# Variants of a helical minibinder against an ADF-H domain

The target is an ADF-H domain-containing protein from Syngnathidae.

Target sequence: MMGTKLDDALQQKLRNLIHHKHALIFKLDDLFLVLDQEHENISLDDLRNKIPENQPRIIAYAYDYNGPSGTTTFHKMVIFVKPESSPGCSIRTLMAYAFSVGLVKDAMLTSTSLEILNKNDLTEQWVKNQLAR

Starting binder sequence: SPSDEEFRAELKSIFEEYPDKSARFRSRVFRVLRKVLARLVEEVGPAAARVLRQNMEKLRKLADRVDRADSADEAAELVRDYRRDRIREIRRQ

Structure prediction before any mutation:
């Protein structure tokens, strides 16, 4: 086994992540990326409150973004939350999370990924700023 | 190499700033290791990404060894050796 794993059922679930404000939150259980939480119709503010303060998480989130030009675009994004203070998280574990972002992006058929060090940075304005770049 | 000198300097700064190997030490070292991977893709081309993914266990081993290293110089040598071995492997393919 060369890396982390995402089972076929979860890959299919990620492929079907197509509704605005639908979130899947993943964590690593050893080598397996497992579903920690699922939320339908959740705002970014409420999503921020579902994330632990001191543990990494990978979030798949579908969002209709209203850009500065007035154009609305649908985004599927992967958000890697890696708190600066993650007690008990080895460098090996952090690298495993980082590579698992790629597995989730591939399953969602998206190139959009964001990384944050503090969950309190996960705000609608911050996300809009990242997507406008 | 200039890249190896850069990584050594970053590791020295991290070991000096976080001597107790706190979670912040681990977060900073993690960022250096991600930069190492990105630099390999820049230096050797996009084929590097496939080779690096095929050799994830060697990266995990590097991460473990750097986490246990007693000095920045030891960590820098581990990183230098990892980069050298991966570049040779990528160029053989």
């Amino acid at each position: 086994m060369m890396g982390t794993k995402l089972d076929d059922a979860l890959q299919q679930k990620l492929r079907n992540l197509i509704h605005h404000k639908h979130a899947l939150i993943f964590k690593l259980d050893d080598l397996f990326l497992v579903l920690d939480q699922e939320h339908e119709n959740i705002s970014l503010d409420d999503l921020r409150n579902k994330i632990p303060e001191n543990q990494p998480r990978i979030i798949a989130y579908a969002y209709d973004y209203n850009g500065p030009s007035g154009t609305t675009t649908f985004h599927k994004m992967v958000i890697f939350v890696k708190p600066e203070s993650s007690p008990g998280c080895s460098i090996r574990t952090l690298m495993a999370y980082a590579f698992s972002v790629g597995l989730v992006k591939d399953a969602m058929l998206t190139s959009t990924s964001l990384e944050i060090l503090n969950k309190n940075d996960l705000t609608e304005q911050w996300v809009k700023n990242q997507l406008a770049r | 190499s200039p890249s190896d000198e850069e990584f050594r300097a970053e590791l020295k700064s991290i070991f000096e700033e976080y001597p107790d190997k706190s979670a912040r030490f681990r977060s900073r070292v993690f960022r250096v290791l991600r930069k190492v991977l990105a630099r390999l893709v820049e230096e050797v081309g996009p084929a590097a990404a496939r080779v690096l993914r095929q050799n994830m266990e060697k990266l995990r081993k590097l991460a473990d060894r750097v986490d246990r290293a007693d000095s920045a110089d030891e960590a820098a040598e581990l990183v230098r050796d990892y980069r050298r071995d991966r570049i040779r492997e990528i160029r053989r393919q």

All structures and changes in binding described here are computed predictions, and none has been measured.

## Helix 2 and the start of helix 3

Round 1 puts leucine in place of Arg26, on the binder's helix 2. The starting design cannot be placed reliably on the target, so its residues have no assignable contacts. The mutation is predicted to weaken binding. The variant's position is uncertain too, leaving no structural explanation.

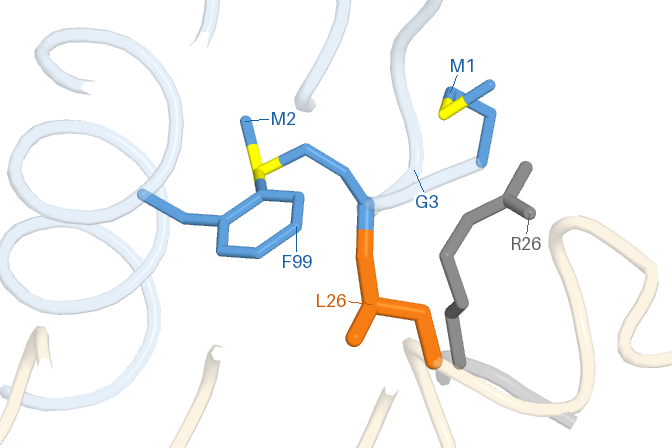
Leucine in place of binder Arg26 near target Met2 and Phe99, with the old binder overlaid on the new pose (old side chain gray, new orange, target residues blue). Dashes in these pictures mark polar contacts in a single prediction; the text counts only contacts that most of the models share.

Round 2 returns to the start and tries tryptophan in place of Arg26. The predicted effect is negative, again without a settled pose. Two different hydrophobic residues both fall short, perhaps because arginine's polar tip is useful here.

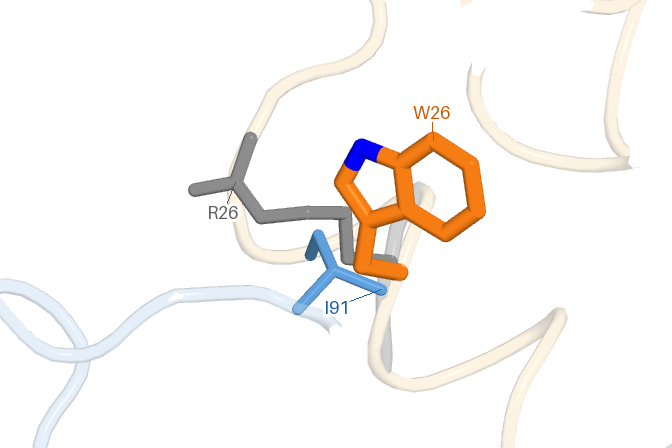
Tryptophan in place of binder Arg26 near target Ile91, with the old binder overlaid on the new pose.

Round 3 combines serine in place of Ala23, on helix 2, with leucine in place of Gln54, on helix 3. The pair is predicted to weaken binding. No dependable complex emerges, and neither mutation can be singled out.

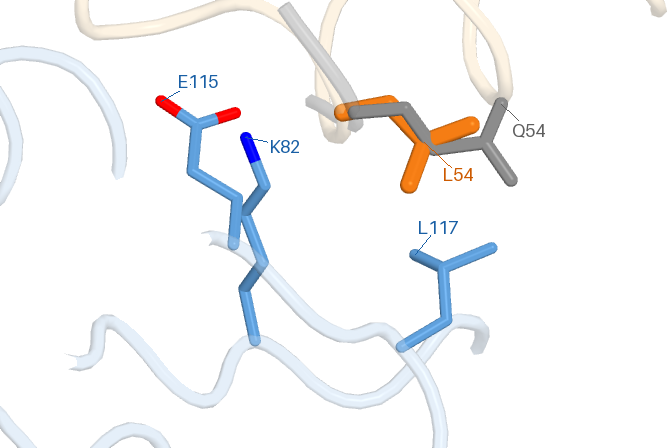
Leucine in place of binder Gln54 near target Lys82, Glu115 and Leu117, with the old binder overlaid on the new pose.

Round 4 removes a charge from helix 2, with glutamine in place of Arg34. The predicted effect is negative, for reasons the uncertain pose cannot reveal. The starting design remains the current lead.

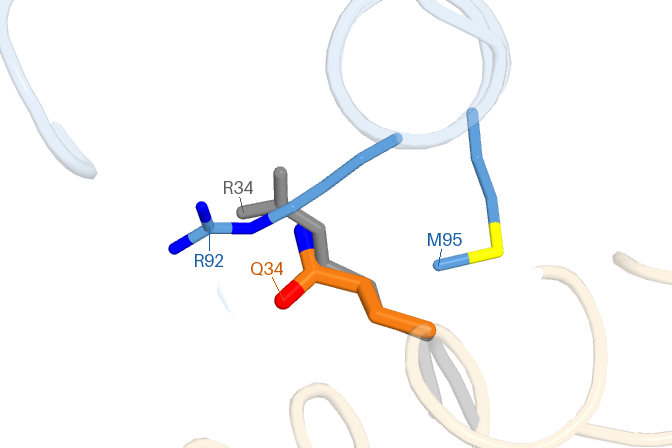
Glutamine in place of binder Arg34 near target Arg92 and Met95, with the old binder overlaid on the new pose.

Round 5 reverses a charge on the same helix, with glutamate in place of Arg31. This is predicted to strengthen binding greatly, and the variant becomes the current lead. The binder now has a well-defined position, its Glu31 forming a salt bridge with target Lys82. Arginine would probably have been repelled by that lysine, and the new attraction seems to outweigh the nearness of target Glu115.

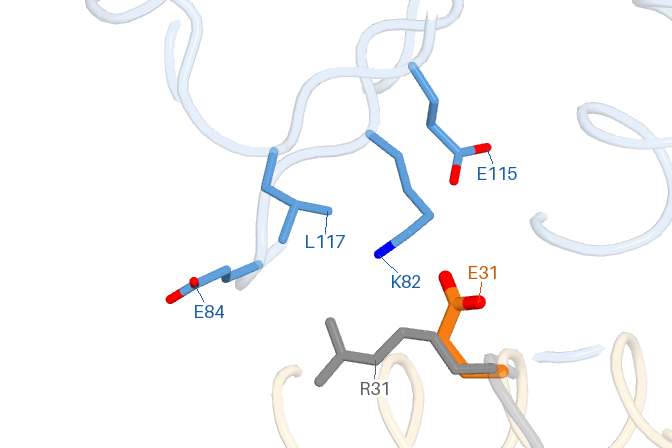
Glutamate in place of binder Arg31, with target Lys82, Glu84, Glu115 and Leu117.

Round 6 tries valine in place of Ala23, which rests against the target's loop at Ser85, Ser86 and Pro87. The predicted effect is strongly negative, and alanine stays. The pose becomes uncertain again. Branched valine may crowd the loop, and it also suits a helix less well than alanine.

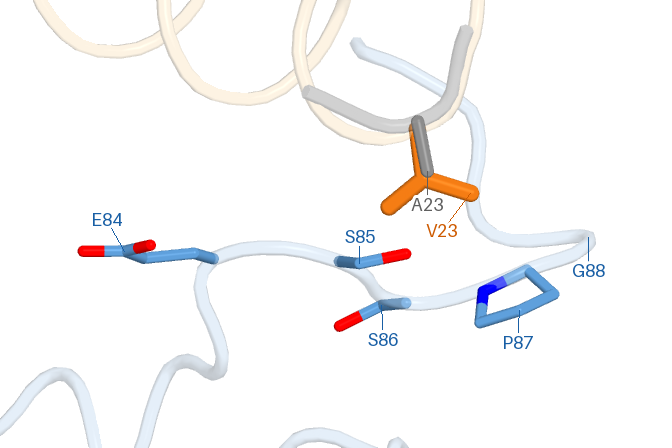
Valine in place of binder Ala23, overlaid on the earlier pose beside target Glu84 through Gly88.

## The hydrophobic patch around target Met95 and Phe99

Round 7 changes helix 3, with lysine in place of Met56 and leucine in place of Arg60. The methionine touches target Met2 and Phe99, while the arginine hydrogen-bonds to the Met2 backbone and lies against the like-charged target Arg92. Together the mutations are predicted to strengthen binding greatly, and both join Glu31 in the current lead. Binder Lys56 keeps the Phe99 contact, and Leu60 nestles among target Arg92, Met95, Ala96 and Phe99. Trading repulsion for hydrophobic packing is a plausible reason, though the two contributions are not separated.

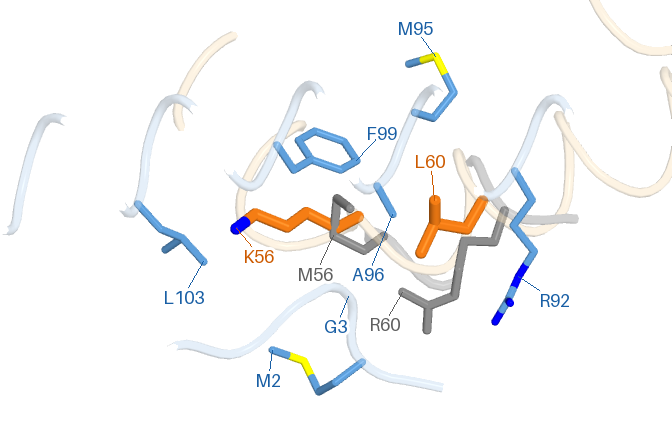
Leucine in place of binder Arg60 and lysine in place of Met56, with target Met2, Arg92, Met95, Ala96 and Phe99.

Round 8 puts alanine in place of that Leu60 and glycine in place of Ala63, which meets target Ile91 and Arg92. The pair is predicted to weaken binding and is dropped. Binder Ala60 reaches only Arg92, Gly63 merely grazes Ile91, and Asp67 loses its hydrogen bond to the Ile91 backbone. Reduced packing and glycine's flexibility probably cost more than is recovered by a new salt bridge from binder Glu57 to target Arg92.

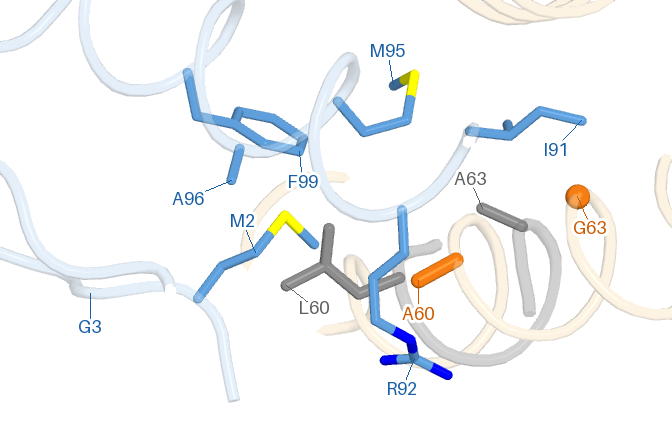
Alanine in place of binder Leu60 and glycine in place of Ala63, with target Ile91, Arg92, Met95, Ala96 and Phe99.

Round 9 tries alanine in place of Leu59, which contacts target Met95 and Phe99. The predicted effect is positive, and the mutation enters the current lead. Ala59 still touches Phe99, and on the binder's helix 2, Leu33 now reaches Met95 and Leu37 reaches Phe99. The smaller side chain may let that neighboring helix settle onto the patch.

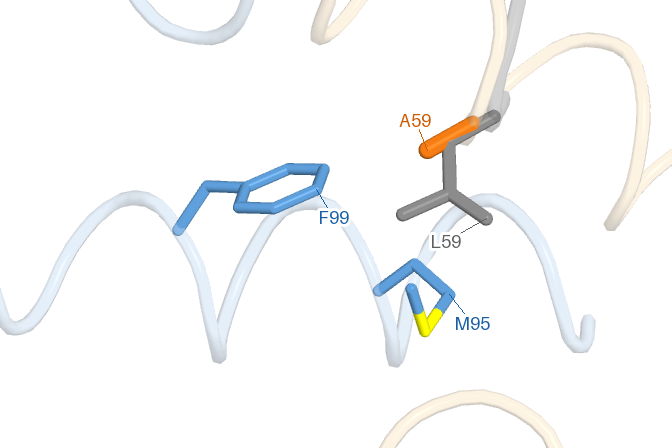
Alanine in place of binder Leu59, with target Met95 and Phe99.

Round 10 pairs arginine in place of Phe30 with proline in place of Lys56. The phenylalanine sits among target Phe80, Lys82, Leu94, Met95 and Ala98, and the lysine rests on target Phe99. The predicted effect is strongly negative, so neither is kept. Arg30 retains only the packing against Leu94 and Met95 and brings positive charge close to Lys82. Pro56 still touches Phe99 but probably strains helix 3, so either mutation could be responsible.

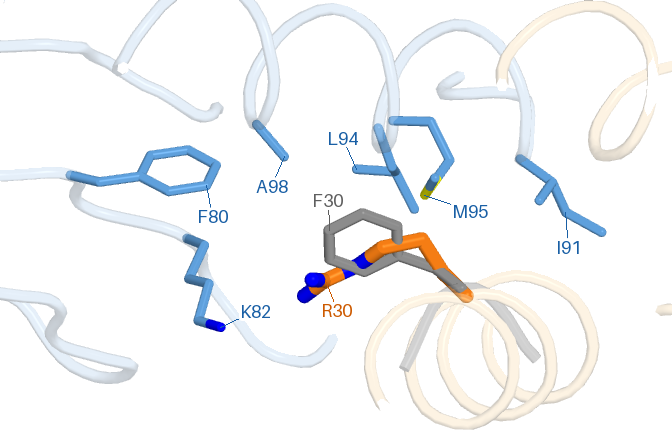
Arginine in place of binder Phe30, with target Phe80, Lys82, Leu94, Met95 and Ala98.

Round 11 puts arginine in place of Lys56, beside target Phe99. Predicted binding is essentially unchanged, and lysine stays. Arginine makes the same contact, suggesting that either long side chain can serve.

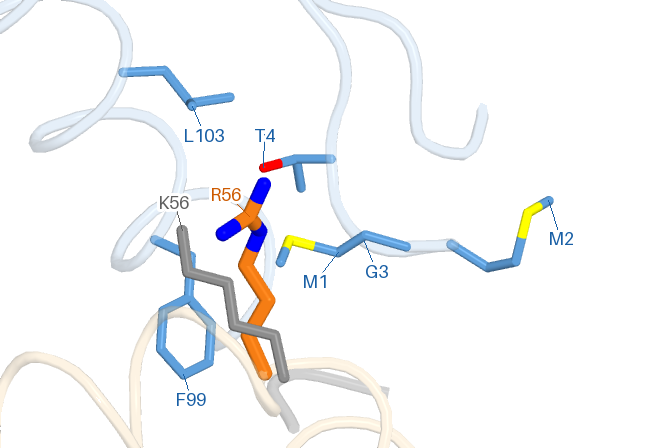
Arginine in place of binder Lys56, with target Met2, Phe99 and Leu103.

## The target's loop from Lys82 to Ser90 and the binder's periphery

Round 12 tries glutamate in place of Asp67, a helix 3 residue that touches target Ile91 and hydrogen-bonds to its backbone. The predicted effect is neutral, and the current lead stands. Glutamate preserves both interactions and also reaches target Ser90, which apparently adds little.

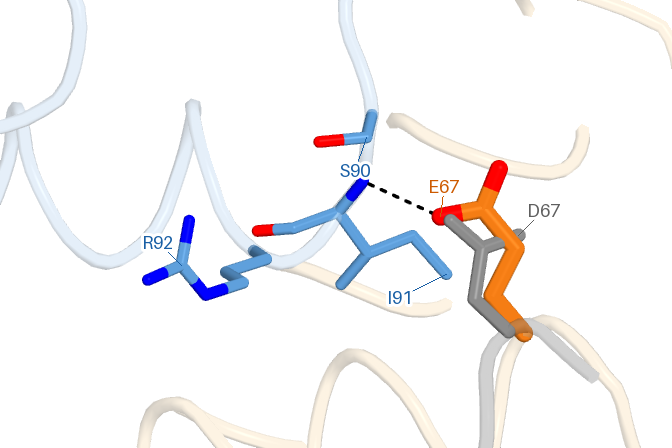
Glutamate in place of binder Asp67, with target Ser90, Ile91 and Arg92.

Round 13 combines alanine in place of Ser27 with glutamate in place of Gln54. The serine brushes target Pro83, Glu84 and Leu94, and the glutamine just reaches target Met2. Predicted binding hardly moves, and neither is adopted. Ala27 rests on Glu84, while Glu54 finds no lasting partner, as might be expected at the rim of an interface.

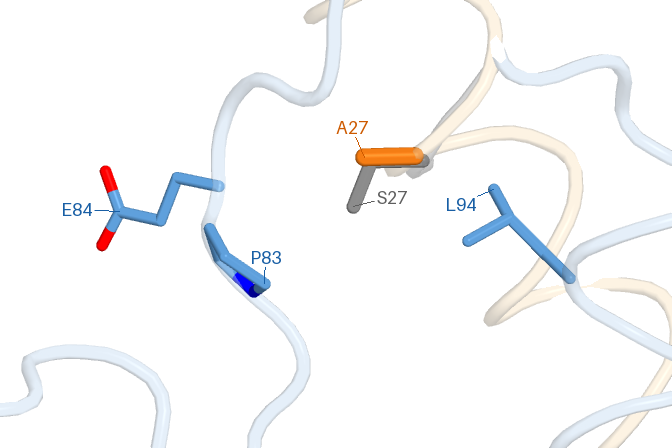
Alanine in place of binder Ser27, with target Pro83, Glu84 and Leu94.

Round 14 puts lysine in place of that same Ser27 and lysine in place of Leu33, which lies against target Met95. This is predicted to weaken binding severely, and the pair is discarded. The binder no longer has a reliable position. Its Lys33 would bring charge into the hydrophobic patch, and its Lys27 might repel target Lys82, but these effects cannot be told apart.

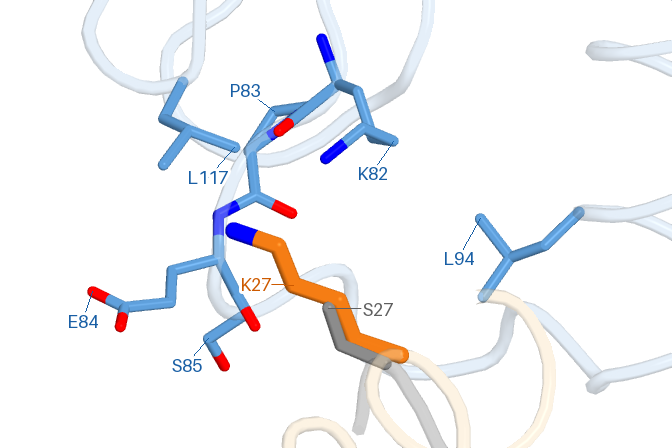
Lysine in place of binder Ser27, overlaid on the earlier pose beside target Lys82, Pro83, Glu84 and Leu94.

Round 15 tries tyrosine in place of Val44, a helix 2 residue with no consistent target contact. The predicted effect is neutral, and valine stays. Tyrosine finds no partner either, probably because the position lies too far from the target.

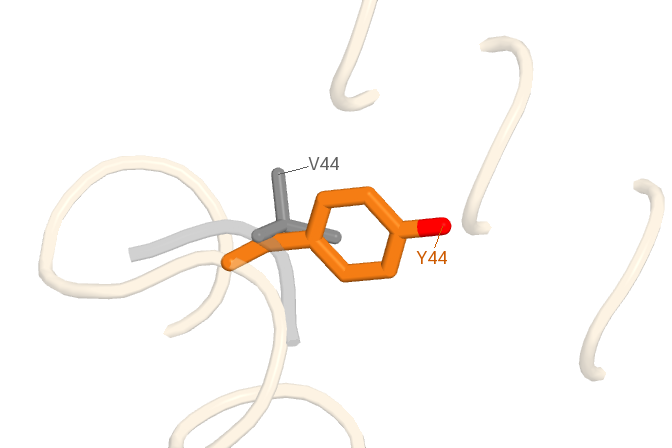
Tyrosine in place of binder Val44, with no target residue near enough to be drawn.

Round 16 brings methionine in place of Ala23, which now touches target Ser85, and histidine in place of Ser27, lightly engaged with the same loop. Binding is predicted to stay about the same, and the current lead is retained. Met23 extends to target Pro87, while His27 meets target Lys82 and Glu84 and hydrogen-bonds to the Pro83 backbone. These gains may be offset by binder Arg26 losing its hydrogen bond to the backbone of target Cys89. Since methionine fits, valine's earlier trouble looks more like branching than size.

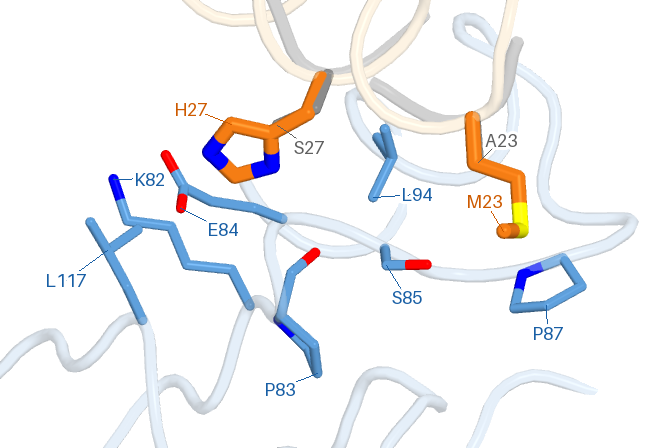
Methionine in place of binder Ala23 and histidine in place of Ser27, with target Lys82, Pro83, Glu84, Ser85 and Pro87.

## Around target Ile91 and Lys82

Round 17 puts histidine in place of Ala63, which contacts target Ile91, Arg92 and Met95. The predicted effect is strongly negative, and alanine is kept. The variant lacks a trustworthy pose, most likely because a ring cannot fit where helix 3 lies so close to the target's helix.

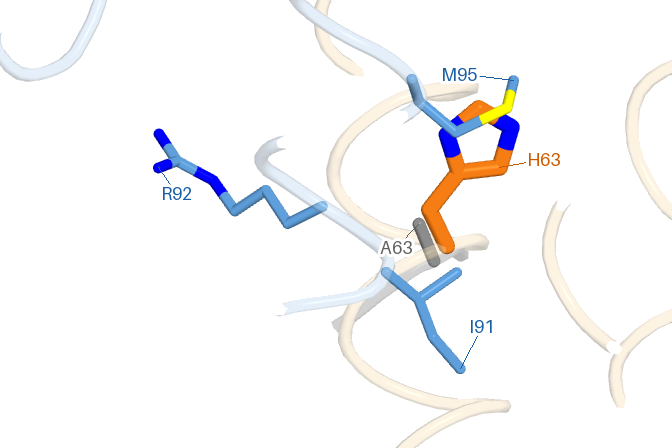
Histidine in place of binder Ala63, overlaid on the earlier pose beside target Ile91, Arg92 and Met95.

Round 18 tries tyrosine in place of Asp67, the hydrogen-bond partner of target Ile91. No appreciable change in binding is predicted, so aspartate stays. Tyrosine touches Ile91 without that bond, while binder Arg26 gains hydrogen bonds to the backbones of target Glu84 and Ser86. The aspartate's bond therefore seems dispensable, or at least replaceable.

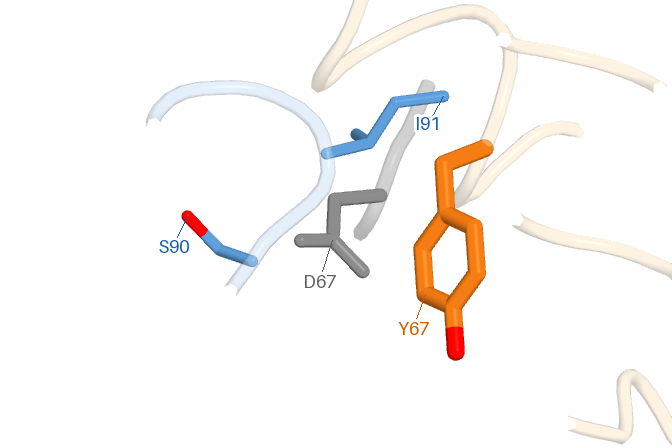
Tyrosine in place of binder Asp67, with target Ser90 and Ile91.

Round 19 combines glutamate in place of Arg34 with glutamate in place of Asp67. The arginine forms a salt bridge with target Glu115 while lying near target Lys82, and the aspartate bonds to target Ile91. The predicted effect is neutral, and neither is kept. Glu67 behaves as before. Glu34 pairs with Lys82 but sits near Glu115, and binder Glu31 loses its own bridge to Lys82, so the charge interactions appear to be reshuffled without net gain.

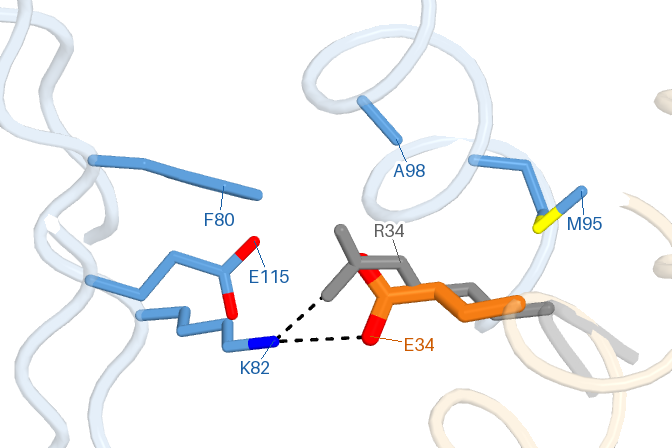
Glutamate in place of binder Arg34, with target Phe80, Lys82, Met95, Ala98 and Glu115.

## The whole interface

The best design of the series comes from round 9 and is predicted to bind far more strongly than the start, in a well-defined pose. It carries glutamate in place of Arg31, lysine in place of Met56, alanine in place of Leu59 and leucine in place of Arg60.

Final binder sequence: SPSDEEFRAELKSIFEEYPDKSARFRSRVFEVLRKVLARLVEEVGPAAARVLRQNKEKALKLADRVDRADSADEAAELVRDYRRDRIREIRRQ

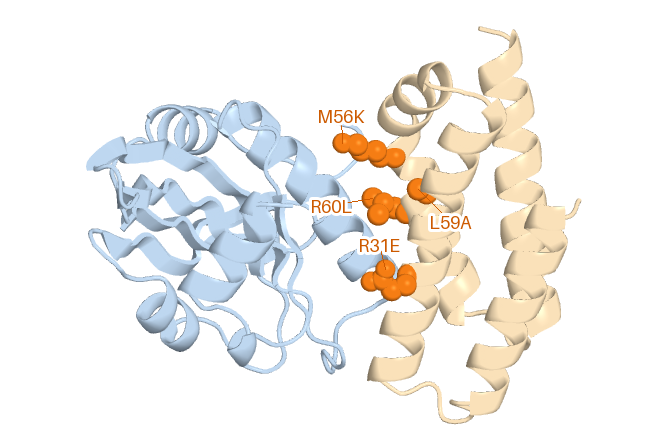
The whole final complex, with the target pale blue, the binder pale orange and the side chains that differ from the start as orange spheres.

The predictions favor a binder that covers the target's helix from Ile91 to Phe99 with a closely fitted hydrophobic face. On the binder, Phe30 and Leu60 form its center, supported by Val29, Leu33 and Leu37. Small residues matter too: alanine is preferred to leucine at position 59 and to histidine at 63.

Around that core, the predictions favor an acidic side chain at binder position 31, facing target Lys82. Binder Arg26, which reaches the backbone of the target's loop, looks worth keeping, although it is tested only in the starting design. Binder position 56 accepts lysine or arginine, and position 67 accepts aspartate, glutamate or tyrosine. Extra contacts at the rim bring no clear predicted gain.

The clearest things to avoid in the binder are arginine at 31, branched valine at 23 and a bulky ring at 63. On the less direct evidence of paired mutations, the predictions also disfavor positive charge at 30, 33 or 60, proline within helix 3, and trimming positions 60 and 63 until they lose their packing against the target.